# Shaping a nanobody against an AsnC/Lrp ligand binding domain

Our target is a bacterial transcription regulator, an AsnC/Lrp ligand binding domain-containing protein.

Target sequence: MRAYILINVRPGKVRDVVSFVSGLEGVRHADACWGLPDVFVYVETPDEKKLNELVMENLQKLEGVERTETHIVVE

Starting nanobody, numbered sequentially along the chain: EVQLVESGGGLVQAGGSLRLSCAASGFPYDDAIMGWYRQAPGKQRVVVASIDEDGGPLYANSVKGRFTISRDNAKNTVYLQMNSLKPEDTAVYYCARDETGGFFTTISWGQGTQVTVSS

In silico complex, binder last:
Amino acid sequence: MRAYILINVRPGKVRDVVSFVSGLEGVRHADACWGLPDVFVYVETPDEKKLNELVMENLQKLEGVERTETHIVVE
Amino acid sequence: EVQLVESGGGLVQAGGSLRLSCAASGFPYDDAIMGWYRQAPGKQRVVVASIDEDGGPLYANSVKGRFTISRDNAKNTVYLQMNSLKPEDTAVYYCARDETGGFFTTISWGQGTQVTVSS
């Protein structure tokens, strides 16, 4: 299962969040970008359960993360 | 020359504690994001904790409440206090430096220190 996760980060925390998220299991790429959202994350997980755990337990609860948007790759 | 030297690993029973240390040299330590990663046998190396230049920590959910990362900029040292250890914490633990601050994730690694938690 492949997804793009768009993350808005508190000002001053973008470096920390990108660095940390890049090291999470299932994350293939994480990049800070000019504009909004602040961070684009590409993930590959075995199934939807693992994707939800990554988003809810590891991204949404991460200090400095204000919101996330999950876009599951179709087909 | 960038050097990251881990110490403090060993064998410990479940429920026990260990404190890892990483002595850093050869780069501007005060500006660096420092971290601890671990690699269990047959698994990828993953982040455990990181600490920014101001001392702001981030933790993987699996270790939150049990592990504490800290830094001593006077000694160019980062620490990982590991409490309530579980067999699943068994891994080689690597000290890490994020060189790019998040634009290109370029990480310098230490040699690693083995942590083994027996049941």

Every structure and every shift in binding here comes from computation, not measurement.

## CDR3 and its neighbouring loops

Trial 1 takes the starting nanobody as its template and makes G102M: a worse binder, by prediction. Our Gly102, in CDR3, has no steady contact with the target, and with methionine the complex cannot be modelled reliably. Perhaps the loop needs glycine's flexibility or small size.

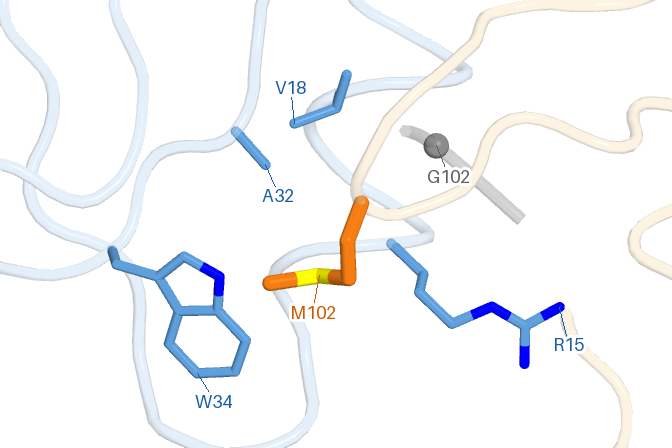
G102M overlaid on the template's pose near target Arg15, Val18, Ala32 and Trp34, with the old residue gray, the new orange and the target blue. The close-ups each come from a single predicted structure, whose polar contacts are dashed; only those that persist from model to model count as bonds in the text.

Trial 2 combines D31T, I33V, D52T and G102N, and the predicted verdict is a severely impaired binder. In the template, Ile33 rests against target Arg15 and Ser19, while our Asp52 pairs with target Lys13. The variant has no trustworthy pose, so we cannot trace the damage.

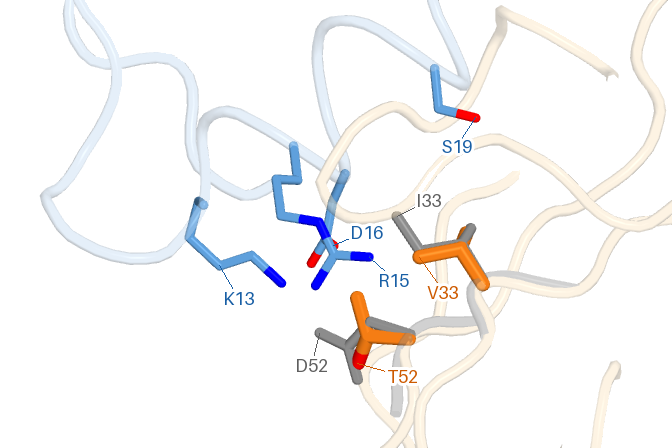
I33V and D52T overlaid on the template's pose, with target Lys13, Arg15, Asp16 and Ser19.

In trial 3, the I107R variant's predicted affinity increases. Isoleucine makes no lasting contact from this CDR3 position, but arginine hydrogen-bonds to target Ser22 and the backbone of Ser19. Its long reach and polar tip apparently outweigh losses elsewhere, including that Lys13 salt bridge. This becomes the template.

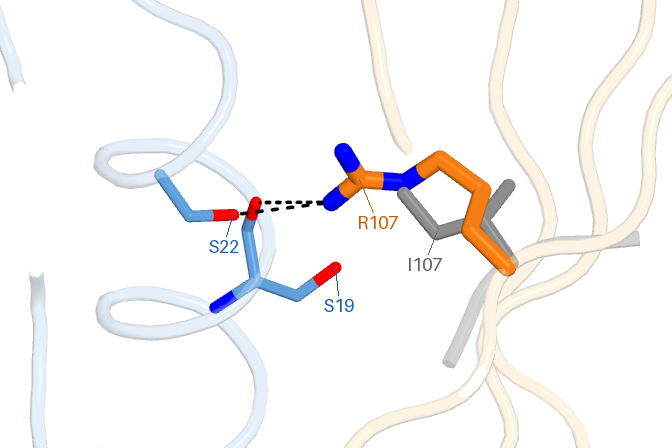
I107R beside target Ser19 and Ser22.

## Along the target helix, from Arg15 to Phe20

Trial 4 assesses I33H, S50Y, D52R and D98N, and modelled binding is far weaker than the template's. The first three all form polar bonds to target Asp16, while our Asn98 loses aspartate's hydrogen bond to target Ser19. Extra bonds around one residue need not make a better interface.

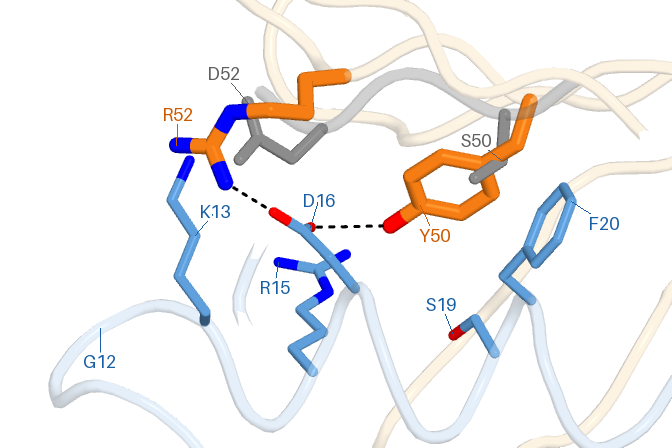
S50Y and D52R among target Lys13, Arg15, Asp16, Ser19 and Phe20.

Trial 5's variant, with D31T, D52T, P57L and D98S, is expected to bind worse. Our Thr52 removes a like charge beside target Asp16, which sounds helpful. But our Ser98 only grazes target Ser19, and our Ile33 stops packing there, which may cost more.

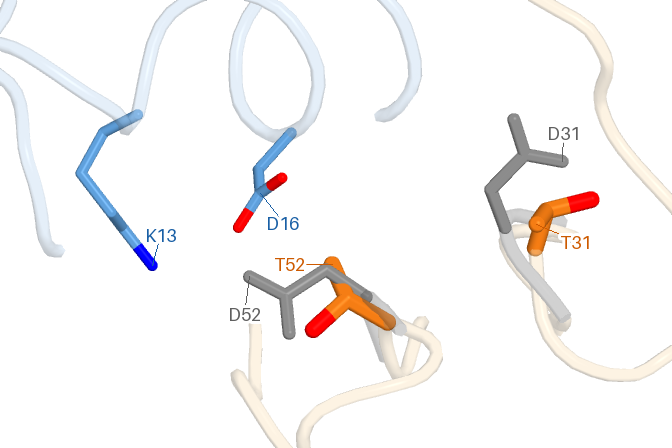
D52T and D31T, with target Lys13 and Asp16.

In trial 6, T100F with T105M is beneficial for predicted binding. Both CDR3 threonines scarcely engage the target. Now phenylalanine lies against target Arg15 and Val18, and methionine against Ser19; our Asp52 also regains its salt bridge. Larger nonpolar side chains plausibly cover more of the helix, though we cannot divide the credit. Both join the template.

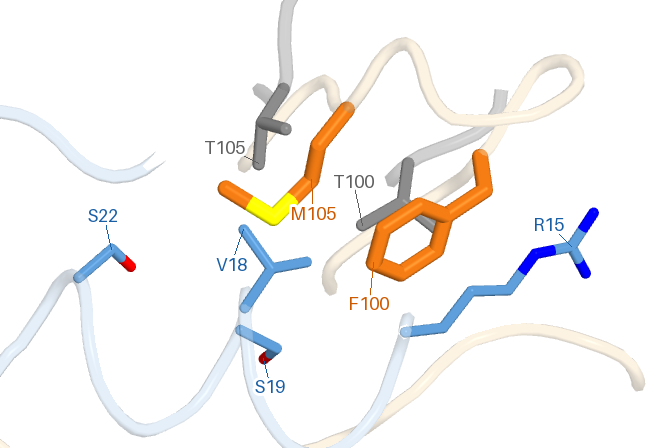
T100F and T105M along target Arg15, Val18, Ser19 and Ser22.

Trial 7 is S50V with D98I: a poorer binder, as computed. Valine adds packing against target Phe20, but isoleucine trades the hydrogen bond to target Ser19 for simple contact. Our Gly102 also loses its backbone bond to target Arg15, suggesting that CDR3 shifts.

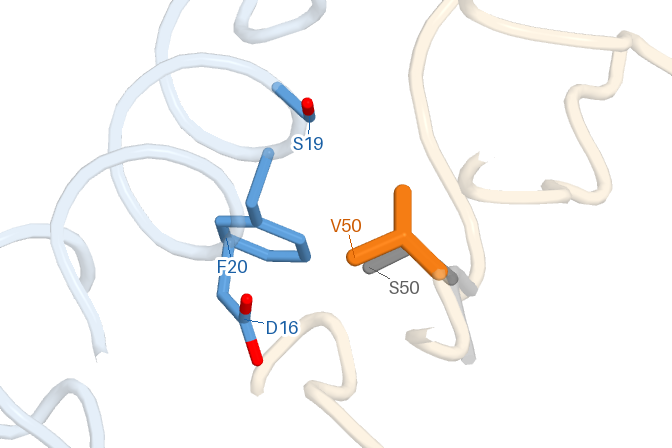
S50V near target Asp16, Ser19 and Phe20.

For trial 8, with L58R, D98Y, F100D and F103I, the computed verdict is greatly impaired binding. Our Leu58, in CDR2, nestles against target Asp16, Phe20, Leu62 and Glu63; arginine keeps some of that but brings positive charge near Lys13. Our Asp100 gains a salt bridge to target Arg15 yet leaves Val18, and our Ile103 surrenders most of phenylalanine's packing. Lost hydrophobic contact probably contributes.

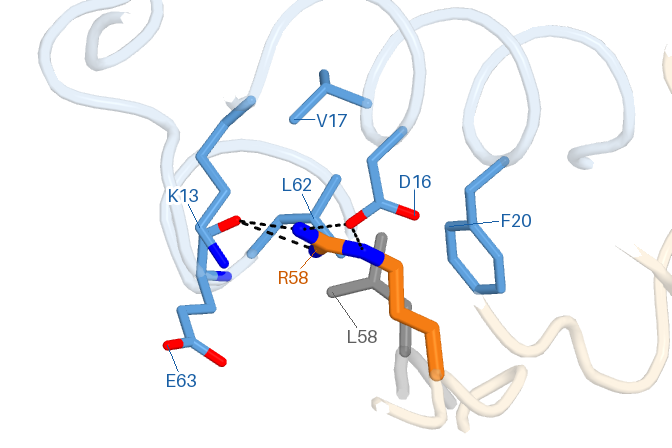
L58R among target Lys13, Phe20, Leu62 and Glu63.

With I33Y, L58A, Y59W and D98L in trial 9, predicted affinity falls sharply. These replacements enlarge our Ile33 against the helix, truncate our well-packed Leu58 and remove our Asp98's polar group. Any could matter, but no dependable pose emerges to tell us.

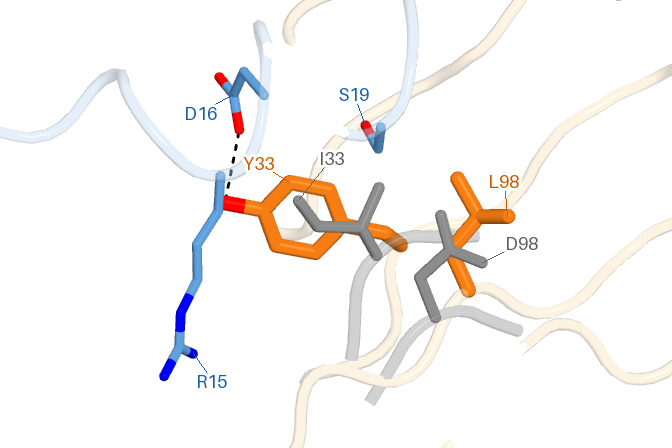
I33Y and D98L, with target Arg15, Asp16 and Ser19.

Trial 10 examines D52N with E99D, whose modelled binding is on par with the template's. Asparagine gives up the salt bridge to target Lys13 but hydrogen-bonds to Asp16, where like charges had met. Our position 99 stays out of contact, and other CDR3 contacts loosen. Gains and losses may cancel, and the template stands.

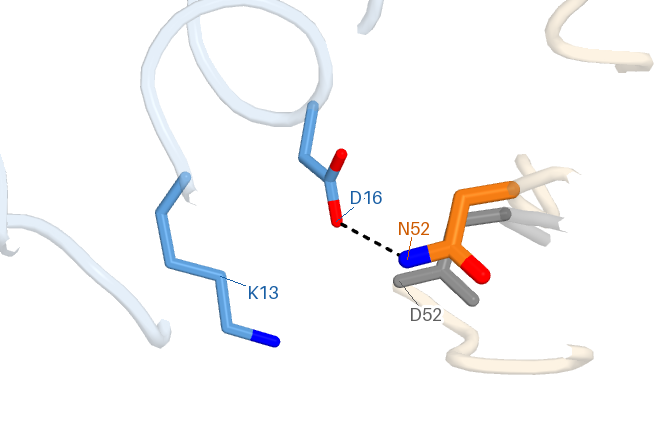
D52N beside target Lys13 and Asp16.

Trial 11's variant, I33N with G102W, is predicted to bind far worse. In CDR1, asparagine only brushes target Arg15, Asp16 and Ser19, where isoleucine fits snugly. In CDR3, tryptophan loses glycine's backbone bond to Arg15 and finds no steady partner. Both loops seem to lose their grip.

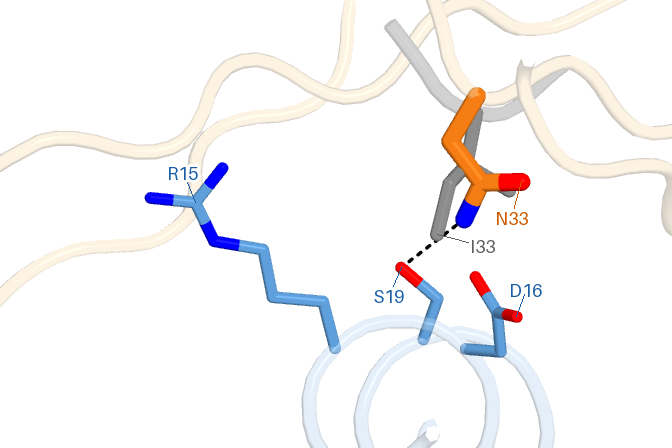
I33N facing target Arg15, Asp16 and Ser19.

In trial 12, the combination of D52R, Y59L, D98G and F100L is highly detrimental to computed binding. No credible pose remains. We can only suspect the positive charge introduced near target Lys13, or the removal of side chains that engage Ser19 and Val18.

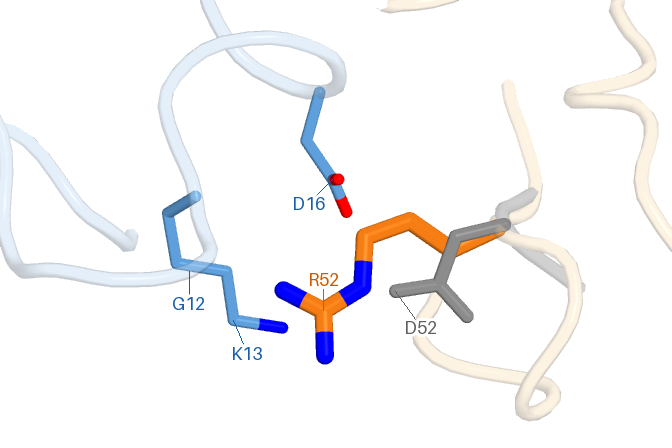
D52R overlaid on the template's pose near target Gly12, Lys13 and Asp16.

## Around target Trp34 and Ser19

Trial 13 is F103L alone: no real change in predicted binding. Our Phe103 contacts target Val14, Ala32 and Trp34, whereas leucine keeps only Trp34. The aromatic ring seems dispensable, though the template retains it.

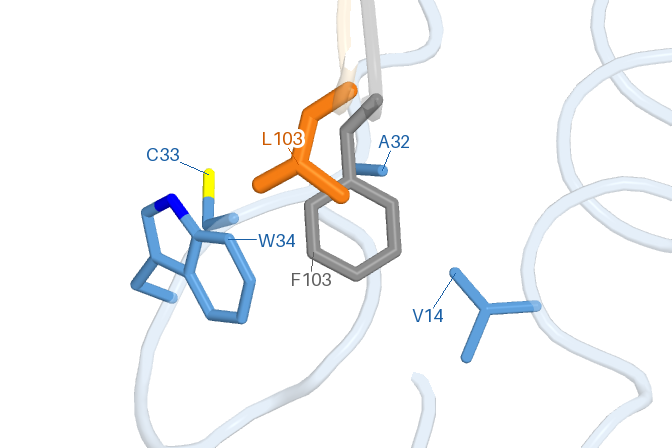
F103L beside target Val14, Ala32, Cys33 and Trp34.

Trial 14 pairs I33V with F103L, and the modelled verdict is an impaired binder. Leucine behaves as before, while valine holds target Arg15 and Ser19 but no longer reaches Asp16. Since F103L alone is neutral, isoleucine's extra carbon at position 33 probably matters.

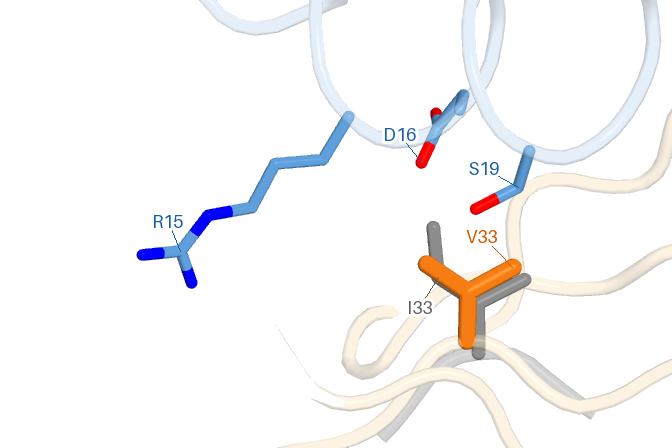
I33V facing target Arg15, Asp16 and Ser19.

With D98S and R107K in trial 15, expected affinity decreases. Both new side chains preserve their hydrogen bonds, to target Ser19 and, for lysine, Ser22, so those bonds don't explain it. The cost may lie elsewhere, as our Ile33, Gly102 and Phe103 each lose contact.

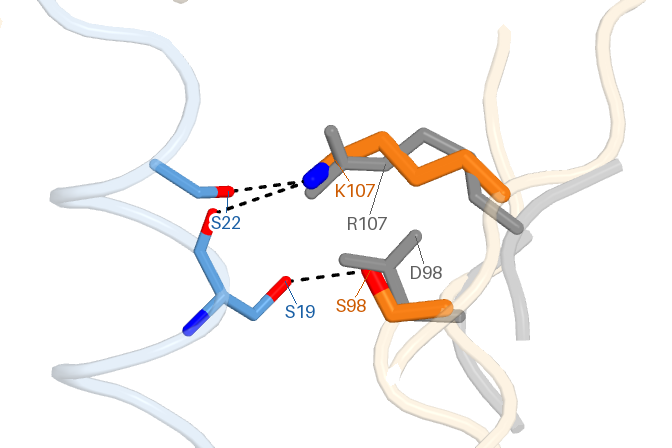
R107K and D98S beside target Ser19 and Ser22.

Trial 16 looks at D52N with R107M, where predicted binding is much weaker than the template's. The variant cannot be placed with confidence. Because D52N was tolerated earlier, suspicion falls on methionine, which cannot supply arginine's hydrogen bonds to target Ser19 and Ser22.

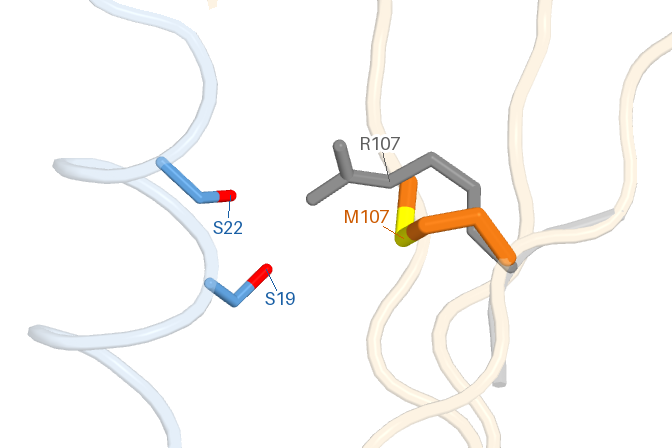
R107M overlaid on the template's pose near target Ser19 and Ser22.

Trial 17's variant, D98E, is computed to bind far worse. Glutamate keeps the charge and still hydrogen-bonds to target Ser19, but our Ile33 leaves that serine and our Gly102 lets go of target Arg15. One extra methylene seems enough to displace the neighbouring loops.

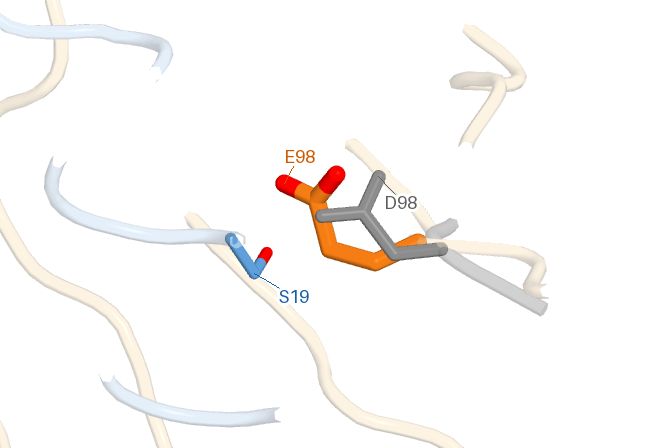
D98E beside target Ser19.

## CDR2 and the rim of the interface

In trial 18, the set Y29S, D52N, G56D and F103L is beneficial for predicted binding. Our Asn52 hydrogen-bonds to target Asp16, while our Asp56, replacing a glycine that hardly touched the target, takes over the salt bridge to Lys13. Our Leu103 settles against target Ala32, Cys33 and Trp34, and our position 29 remains out of contact.

Neither D52N nor F103L brought a gain before, so moving the negative charge from 52 to 56 is an attractive explanation, although no variant isolates it. All four replacements enter the template.

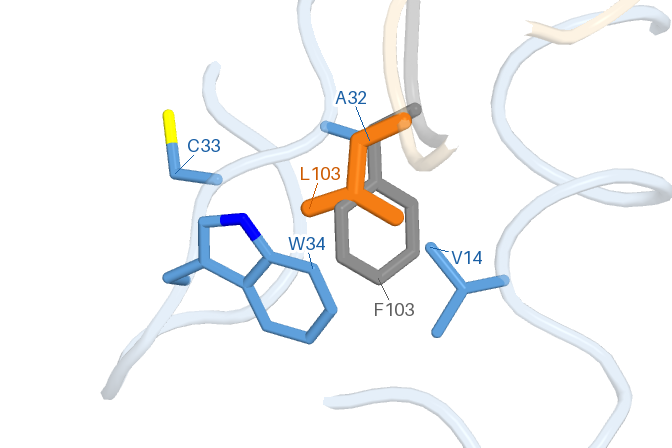
F103L in this combination, with target Val14, Ala32, Cys33 and Trp34.

Trial 19 is Y59N: essentially unchanged binding, by prediction. Tyrosine and asparagine both merely skim target Phe20 from CDR2, so there is presumably little to lose or gain. The template keeps tyrosine.

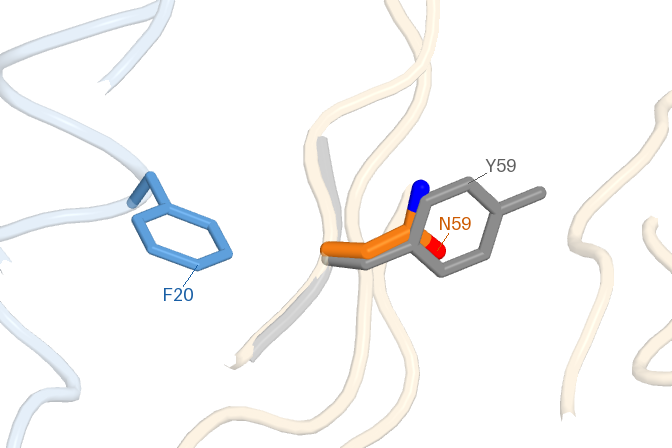
Y59N near target Phe20.

## What the target's surface asks for

The best design comes from trial 18 and carries Y29S, D52N, G56D, T100F, F103L, T105M and I107R. It is predicted to bind far better than the starting nanobody.

Its sequence: EVQLVESGGGLVQAGGSLRLSCAASGFPSDDAIMGWYRQAPGKQRVVVASINEDGDPLYANSVKGRFTISRDNAKNTVYLQMNSLKPEDTAVYYCARDEFGGLFMTRSWGQGTQVTVSS

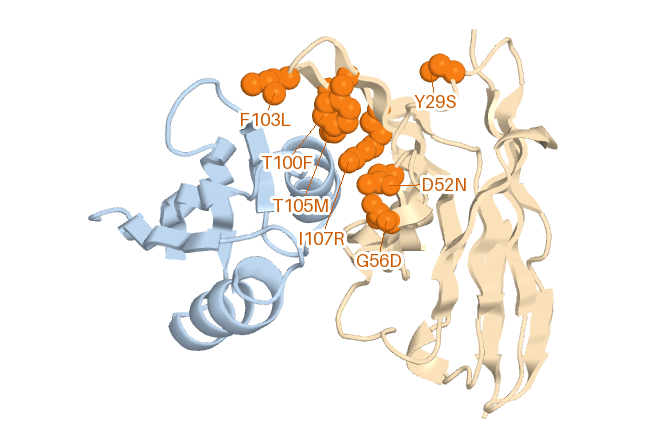
The whole final complex, target pale blue and binder pale orange, with side chains that differ from the start as orange spheres.

The predictions favor a binder that covers the target helix with nonpolar side chains: Ile33 against Arg15 and Ser19, Leu58 and framework Val47 against Phe20, and the Phe100 and Met105 pair over Arg15, Val18 and Ser19. At binder position 103, either leucine or phenylalanine suits target Trp34.

They also favor precisely placed polar groups: a short Asp98 for target Ser19, a long Arg107 for that serine's backbone and Ser22, and apparently a neutral Asn52 at target Asp16 with an acidic Asp56 at target Lys13.

They argue against lengthening Asp98, shrinking Ile33 or replacing Gly102. With less certainty, since these replacements come only in combinations, they also discourage giving up Leu58 or Arg107, or putting arginine at position 52.